Mutations in a minibinder against an Actinomycetota acylphosphatase

The target was an acylphosphatase from Actinomycetota, possibly a single domain of the full protein. Its binding site consisted of loops and adjoining helix and strand residues, presenting a phenylalanine, accessible backbone and several arginines.

Target sequence: MIRRRVVVHGAVQGVFFRASCQQEASRLGVAGWVANRPDGAVEAAFEGESGAVTALVDWCRQGPPRAEVEAVDVTDEEPEGIRGFDVR

Starting 93-residue minibinder: GLPALLRIFKRGYEKYKRRMNAAETEAEVNRVFNEALEQAKKDYLEELAKVDPGNKKEIDEMEKAYYRHLDKLVDVRVERTREVREEEARLNQ

Predicted starting complex, target first:
């Protein structure tokens, strides 16, 4: 059980990133949340099994079809026991 | 084509906002959202089928409009979910 904080930079808002991320998180069994930041980035927290969290971070490097991801910043965090995957 | 799709999305968005304002539980919010996603996809594919496949500029603009429309549906769902959760919290105080 690990937790990762992710900030996705690029042309990543207005492209259905948040809901696509939620769909992918559900498929992988990852809990957490995703939100649009005022600066144009997408920020998320992912919590779950190491392989599943890693796969979701890797998905963020591409995103949905119209996304143009330029960078993904990843930081380790302590698990919080969060359940479900929320779009904020 | 693109002009028709934009008119359809504008009408759909106004209907969707009214339905969301009426939703009182997270289950209702999620149902309204999922139905709007399905309708938007159906409308997009129907209008796309009317466009000359060689008109790559219009096809690209229609795809941009579609994903932007879907993203606006998410914005409304986020806000309505917040409102529903806040009301539940007030009623439990």
């Amino acid at each position: 059980m690990i937790r990762r904080r992710v900030v996705v930079h690029g042309a990543v808002q207005g492209v259905f990133f948040r809901a696509s991320c939620q769909q992918e998180a559900s498929r992988l069994g990852v809990a957490g949340w995703v939100a649009n930041r005022p600066d144009g980035a997408v920020e998320a927290a992912f919590e779950g099994e190491s392989g599943a969290v890693t796969a979701l971070v890797d998905w963020c490097r591409q995103g949905p079809p119209r996304a143009e991801v330029e960078a993904v910043d990843v930081t380790d965090e302590e698990p919080e026991g969060i359940r479900g995957f929320d779009v904020r | 084509g693109l002009p028709a799709l934009l008119r359809i999305f504008k009408r759909g968005y106004e209907k969707y906002k009214r339905r969301m304002n009426a939703a009182e539980t997270e289950a209702e919010v999620n149902r309204v959202f999922n139905e709007a996603l399905e309708q938007a996809k159906k409308d997009y594919l129907e209008e796309l089928a009317k466009v000359d496949p060689g008109n790559k500029k219009e096809i690209d603009e229609m795809e941009k409009a579609y994903y932007r429309h879907l993203d606006k549906l998410v914005d409304v769902r986020v806000e309505r979910t917040r409102e529903v959760r806040e009301e539940e919290a007030r009623l439990n105080q």

All structures and binding outcomes described here were computed predictions, with no experimental measurements behind them.

In the starting model, binder Leu37 on helix 2 joined Leu70 and Val74 on helix 3 around target Phe16. Acidic side chains on helix 3 paired with target Arg18 and Arg66. Each candidate was made from, and compared with, the best design at that point, called the parent. All mutations were in the binder.

1. With Asp71Leu/Asp75Glu/Arg77Gly introduced, the predicted affinity for the target fell sharply. In the parent's helix 3, Asp71 hydrogen-bonded to the backbone of target Gly14 and Phe16, Asp71 and Asp75 formed salt bridges with target Arg18, and Arg77 hydrogen-bonded to target Gln22. The candidate could not be placed reliably on the target. Leucine's lack of polar side-chain atoms and glycine's tendency to loosen helices were both plausible causes.

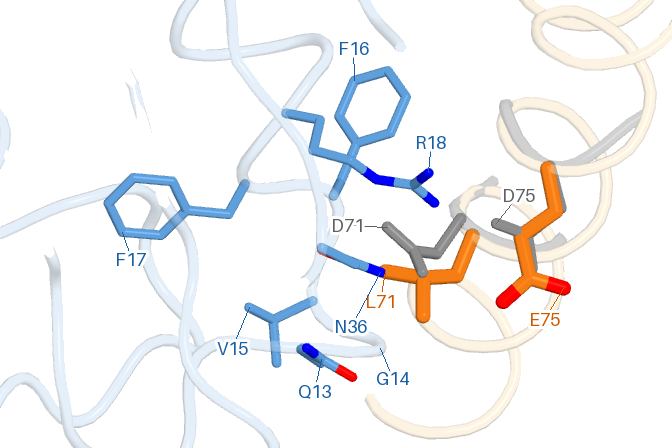
Asp71Leu/Asp75Glu overlaid on the parent's pose near target Gly14, Phe16 and Arg18, with old side chains in gray, new ones in orange and target residues in blue. Each close-up shows one of several predicted models, with close polar atoms joined by dashes; the text counts only contacts that most of the models share.

2. Following Leu37Ser/Leu70Glu/Asp75Pro, the complex showed severely impaired binding in the prediction, and no dependable bound arrangement emerged. The leucines that had rested against target Phe16 became polar, and the charge that Asp75 had offered target Arg18 was removed. Proline may also have distorted helix 3, although these effects could not be separated.

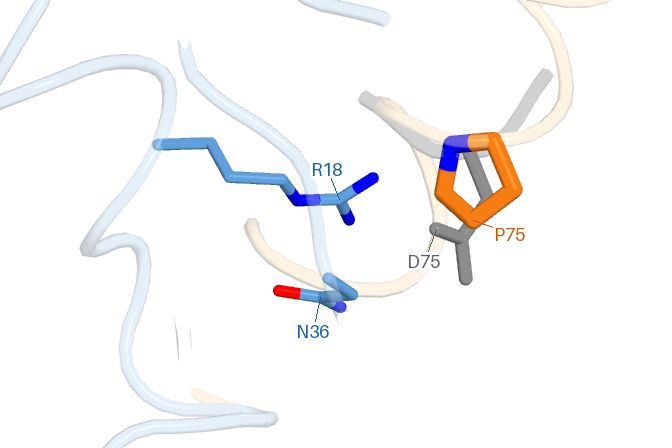
Asp75Pro superimposed on the parent's pose, with target Arg18 and Asn36.

3. Under Phe33Leu/Leu70Lys/Arg77Met, the computed affinity moved steeply downward, leaving the binder's position uncertain. Lysine put a charge where Leu70 had touched target Phe16, and methionine could not reproduce the hydrogen bond from Arg77 to target Gln22. Binder Phe33, on helix 2, had no consistent target contact, so any effect there may have come through the binder's own fold.

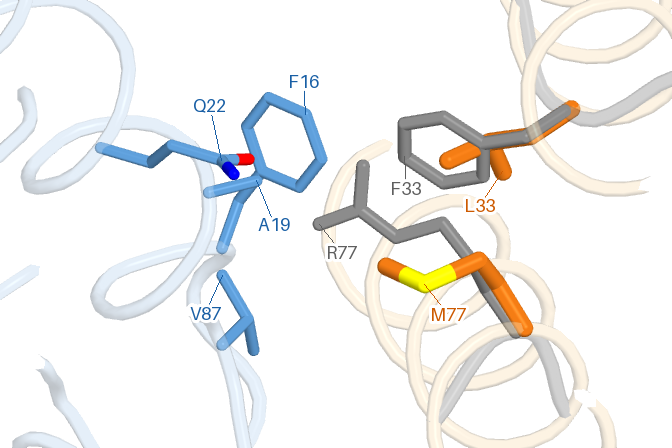
Arg77Met and Phe33Leu laid onto the parent's pose, with target Phe16, Ala19, Gln22 and Val87.

4. In terms of predicted binding, Leu70Glu was a large step backward from the parent. Leucine had supplied a nonpolar surface for the ring of target Phe16, and this mutation alone left the binder without a well-defined placement. A carboxylate is costly to strip of water, and a phenyl ring offers little in return, which probably explained the loss.

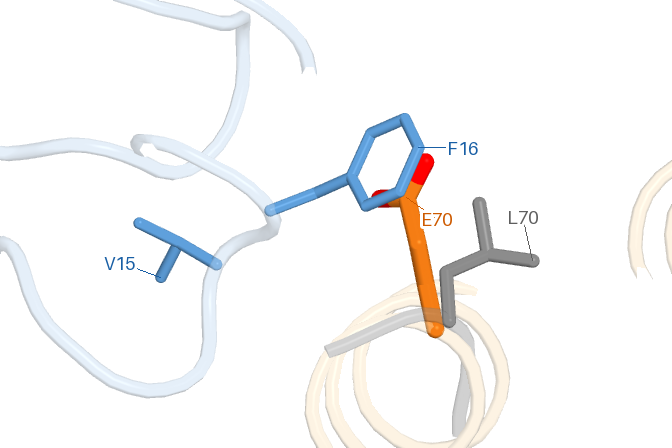
Leu70Glu overlaid on the parent's pose beside target Val15 and Phe16.

5. With Leu70Met introduced, the modelled affinity rose. Methionine lay against target Phe16 just as leucine had, so the contacts alone did not explain the gain. Its unbranched, flexible side chain and polarizable sulfur may have fitted the aromatic ring more closely while keeping the patch nonpolar. This candidate replaced the starting design as the parent.

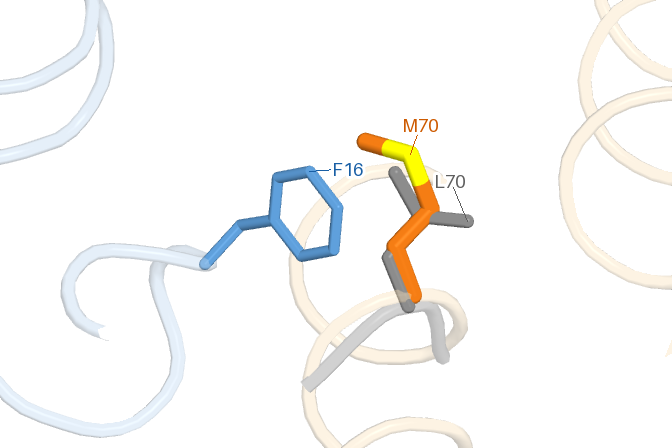
Leu70Met beside target Phe16.

6. Following Met70Ser/Asp71Ala/Arg85His, predicted binding was greatly impaired, and the complex had no reliable geometry. Serine offered much less surface to target Phe16 than methionine, while alanine lacked the carboxylate that had engaged the target backbone and target Arg18. Farther along helix 3, a shorter and mostly neutral histidine was unlikely to preserve the salt bridge from Arg85 to target Asp86.

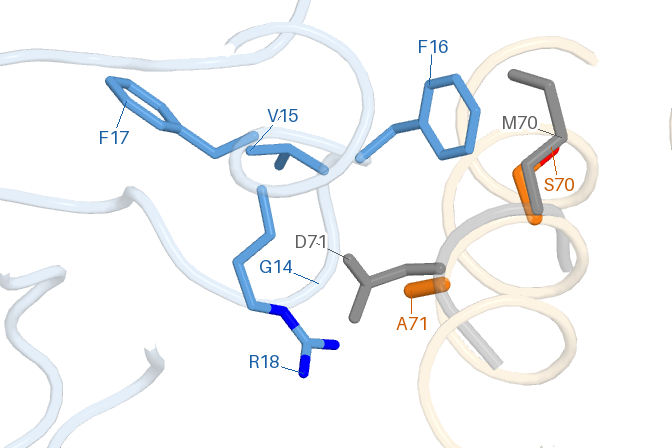
Asp71Ala and Met70Ser set on the parent's pose, with target Gly14, Phe16 and Arg18.

7. Under Glu63Tyr, the expected affinity moved far downward. Binder Glu63, on helix 3, had both lain against target Arg66 and formed a salt bridge with it, whereas the candidate adopted no convincing bound position. Tyrosine can stack with arginine, but the result suggested that this position needed the negative charge, had no room for a ring, or both.

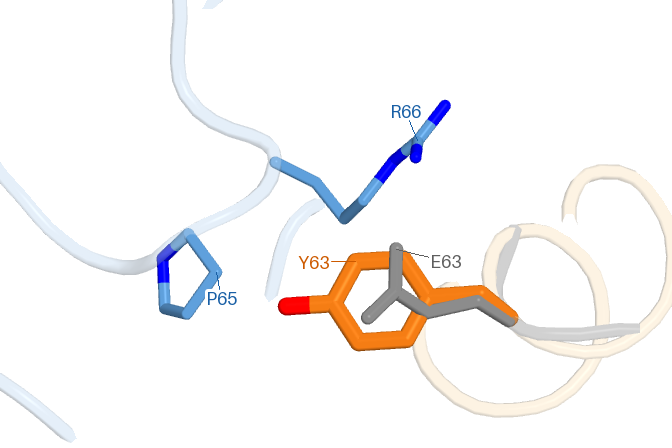
Glu63Tyr superimposed on the parent's pose near target Pro65 and Arg66.

8. For modelled binding, Val78Met was a major step backward from the parent. Valine on helix 3 had nestled against target Val87 and Arg88, at the end of the target chain. Methionine was also nonpolar, yet the binder could no longer be positioned with confidence. The longer side chain may have crowded a space suited to a compact one.

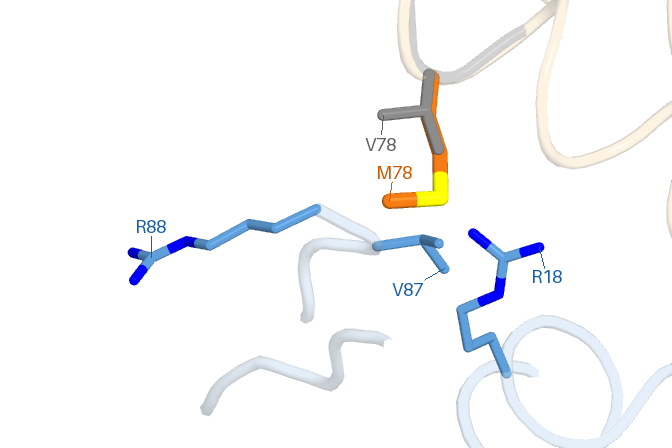
Val78Met laid onto the parent's pose, with target Arg18, Val87 and Arg88.

9. With Asp71Asn introduced, the predicted affinity fell steeply, and no trustworthy complex was obtained. Aspartate had fitted against target Gly14 and Phe16, hydrogen-bonded to their backbone and paired with target Arg18. Asparagine has nearly the same size, but it is neutral and exchanges an accepting oxygen for a donating amide group. The loss therefore pointed to a need for the carboxylate itself.

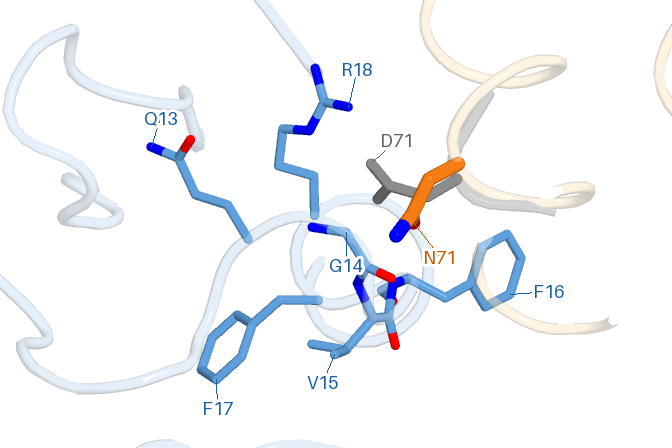
Asp71Asn overlaid on the parent's pose beside target residues Gln13 through Arg18.

10. Following Lys42Ala/Arg77Gln/Glu88Ala, the complex showed improved binding in the prediction. Gln77 gave up the hydrogen bond that arginine had made to target Gln22, and binder positions 42 (helix 2) and 88 (helix 3) had no persistent target contact before or after. Elsewhere, binder Lys64 no longer sat close to the like-charged target Arg66. Reduced repulsion from an arginine-rich site, or helices stabilized by alanine, may have helped, but no single mutation could be credited. All three were carried forward with Met70 as the new parent.

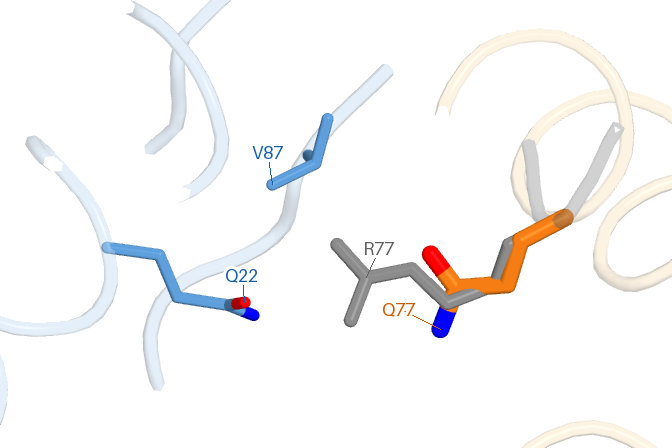
Arg77Gln with target Gln22 and Val87.

11. Under Arg68Ala/Met70Lys/Thr81Ile, the computed affinity moved sharply downward, and the binding arrangement became uncertain. On helix 3, Arg68 had only grazed target Gly14, and Thr81 had made no lasting target contact. A charged lysine in place of the methionine against target Phe16 was thus the likeliest cause. That reading agreed with candidate 3, although neither candidate tested lysine alone.

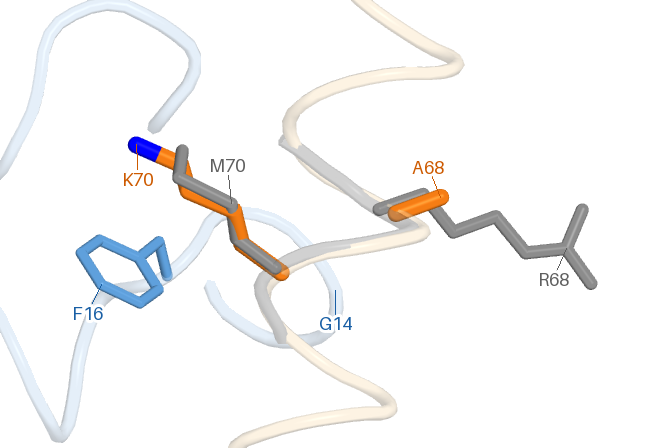
Met70Lys and Arg68Ala set on the parent's pose near target Gly14 and Phe16.

12. In terms of expected binding, Asp60Leu/Glu63Asp/Asp75Leu was a long step backward from the parent, yielding no credible placement. The leucines removed the charges with which Asp60 had paired with target Arg66 and Asp75 with target Arg18. Aspartate at binder position 63 kept its charge but had less reach toward target Arg66. Together, the mutations probably undermined charge pairing at both arginines.

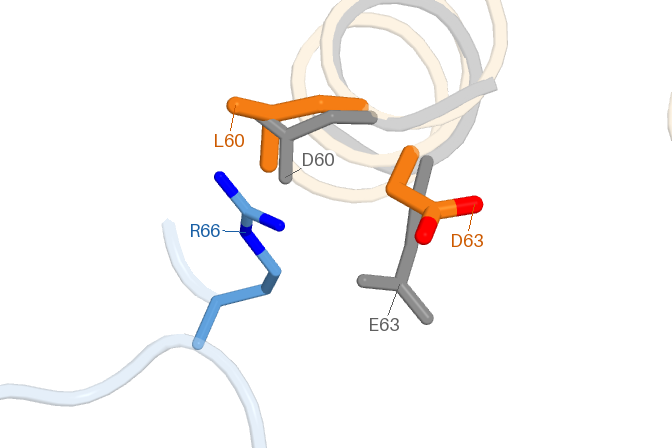
Glu63Asp and Asp60Leu superimposed on the parent's pose, with target Arg66.

13. With Met70Ile/Asp71Met/Val74Asp introduced, the modelled affinity fell markedly, and the binder found no settled position. Methionine could not replace the polar bonds of Asp71, and isoleucine changed the shape presented to target Phe16. Binder Val74 had touched target Phe16 and Arg18. An aspartate there might have attracted the arginine, but it would also have brought a charge next to the ring.

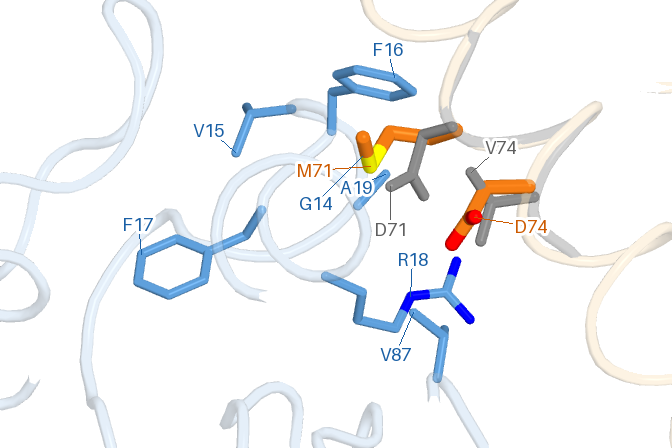
Asp71Met/Val74Asp laid onto the parent's pose, with target Gly14, Phe16, Arg18 and Val87.

14. Following Pro3Ala/Glu38Ala/Thr81Ile, predicted binding was essentially unchanged. These positions, on helices 1, 2 and 3 respectively, did not consistently touch the target with either the old or the new side chains. Binder Val74 lost its contact with target Arg18 at no evident net cost. The parent was retained.

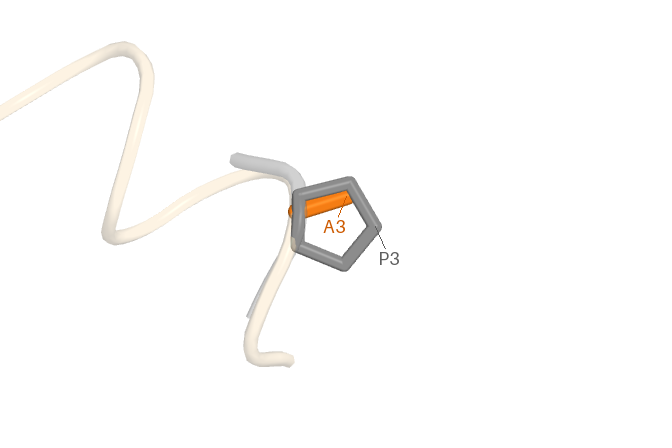
Pro3Ala, with no target residue near enough to be drawn.

15. Under Met70Arg/Asp71Leu/Val74Arg, the expected affinity moved strongly downward, and no reliable binding mode remained. Long, charged side chains replaced the nonpolar ones against target Phe16, while leucine removed the carboxylate that had bonded to the target backbone and target Arg18. Crowding, lost hydrogen bonds and repulsion from that arginine could all have contributed.

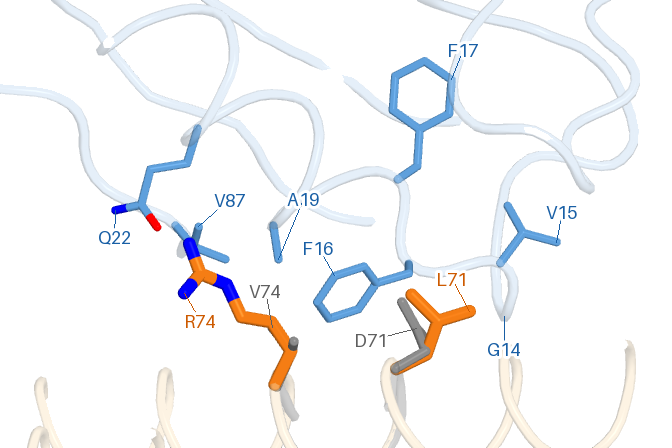
Asp71Leu/Val74Arg overlaid on the parent's pose, with target Gly14, Phe16, Ala19 and Gln22.

16. In terms of computed binding, Tyr67Phe/Arg68Thr/Met70Asp was a step backward from the parent. On helix 3, Phe67 kept tyrosine's contacts with target Val15, Pro65 and Arg66, and Thr68 gained a hydrogen bond to the backbone of target Gly14, which arginine had only brushed. Binder Asp70 still touched target Phe16, but binder Val74 lost contact with target Arg18. The charge beside the ring probably outweighed any benefit from the new bond. That bond, the shorter acid or the different parent may have made the loss milder than with Leu70Glu. The mutations were not kept.

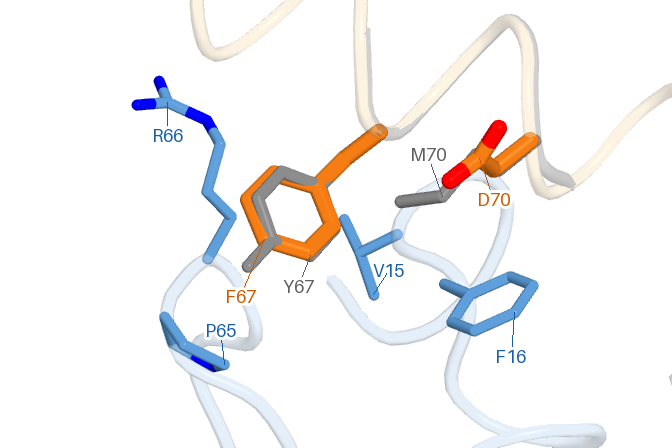
Tyr67Phe/Met70Asp with target Val15, Phe16, Pro65 and Arg66.

The best design overall was candidate 10, which carried Lys42Ala/Leu70Met/Arg77Gln/Glu88Ala. It was predicted to bind far better than the starting design, and its interface was modelled with confidence.

Final sequence: GLPALLRIFKRGYEKYKRRMNAAETEAEVNRVFNEALEQAKADYLEELAKVDPGNKKEIDEMEKAYYRHMDKLVDVQVERTREVREEAARLNQ

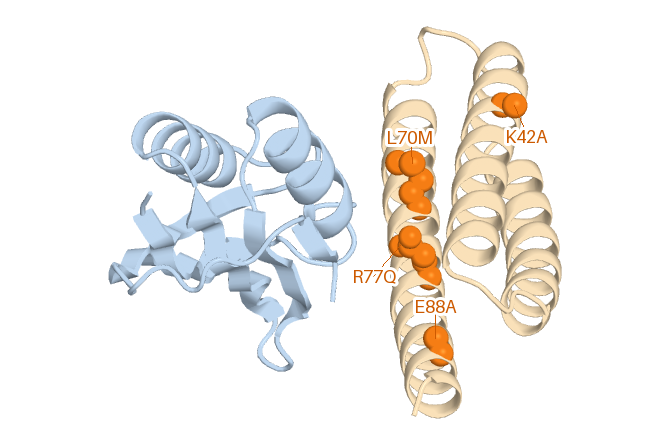
The whole final complex, with the target in pale blue, the binder in pale orange and the side chains that differ from the start as orange spheres.

The predictions favored a binder that met target Phe16 with nonpolar side chains, here Leu37, Met70 and Val74. Methionine outperformed leucine at position 70, and every candidate with a charge there fared worse. Beside this patch, they favored binder Asp71, whose carboxylate engaged both the target backbone and target Arg18, and for which even asparagine was a poor substitute.

Around that center, the favored design paired Asp60 and Glu63 with target Arg66, Asp75 with target Arg18, and Arg85 with target Asp86, although only Glu63 among these was mutated alone. It also placed an aromatic ring at position 67 against target Val15, Pro65 and Arg66, and a compact valine at position 78 against target Val87 and Arg88. The hydrogen bond to target Gln22 appeared dispensable. The predictions argued against introducing charge into the nonpolar patch, removing the acids facing the target's arginines and lengthening the side chain at binder position 78. Less directly, they also disfavored proline or glycine within helix 3.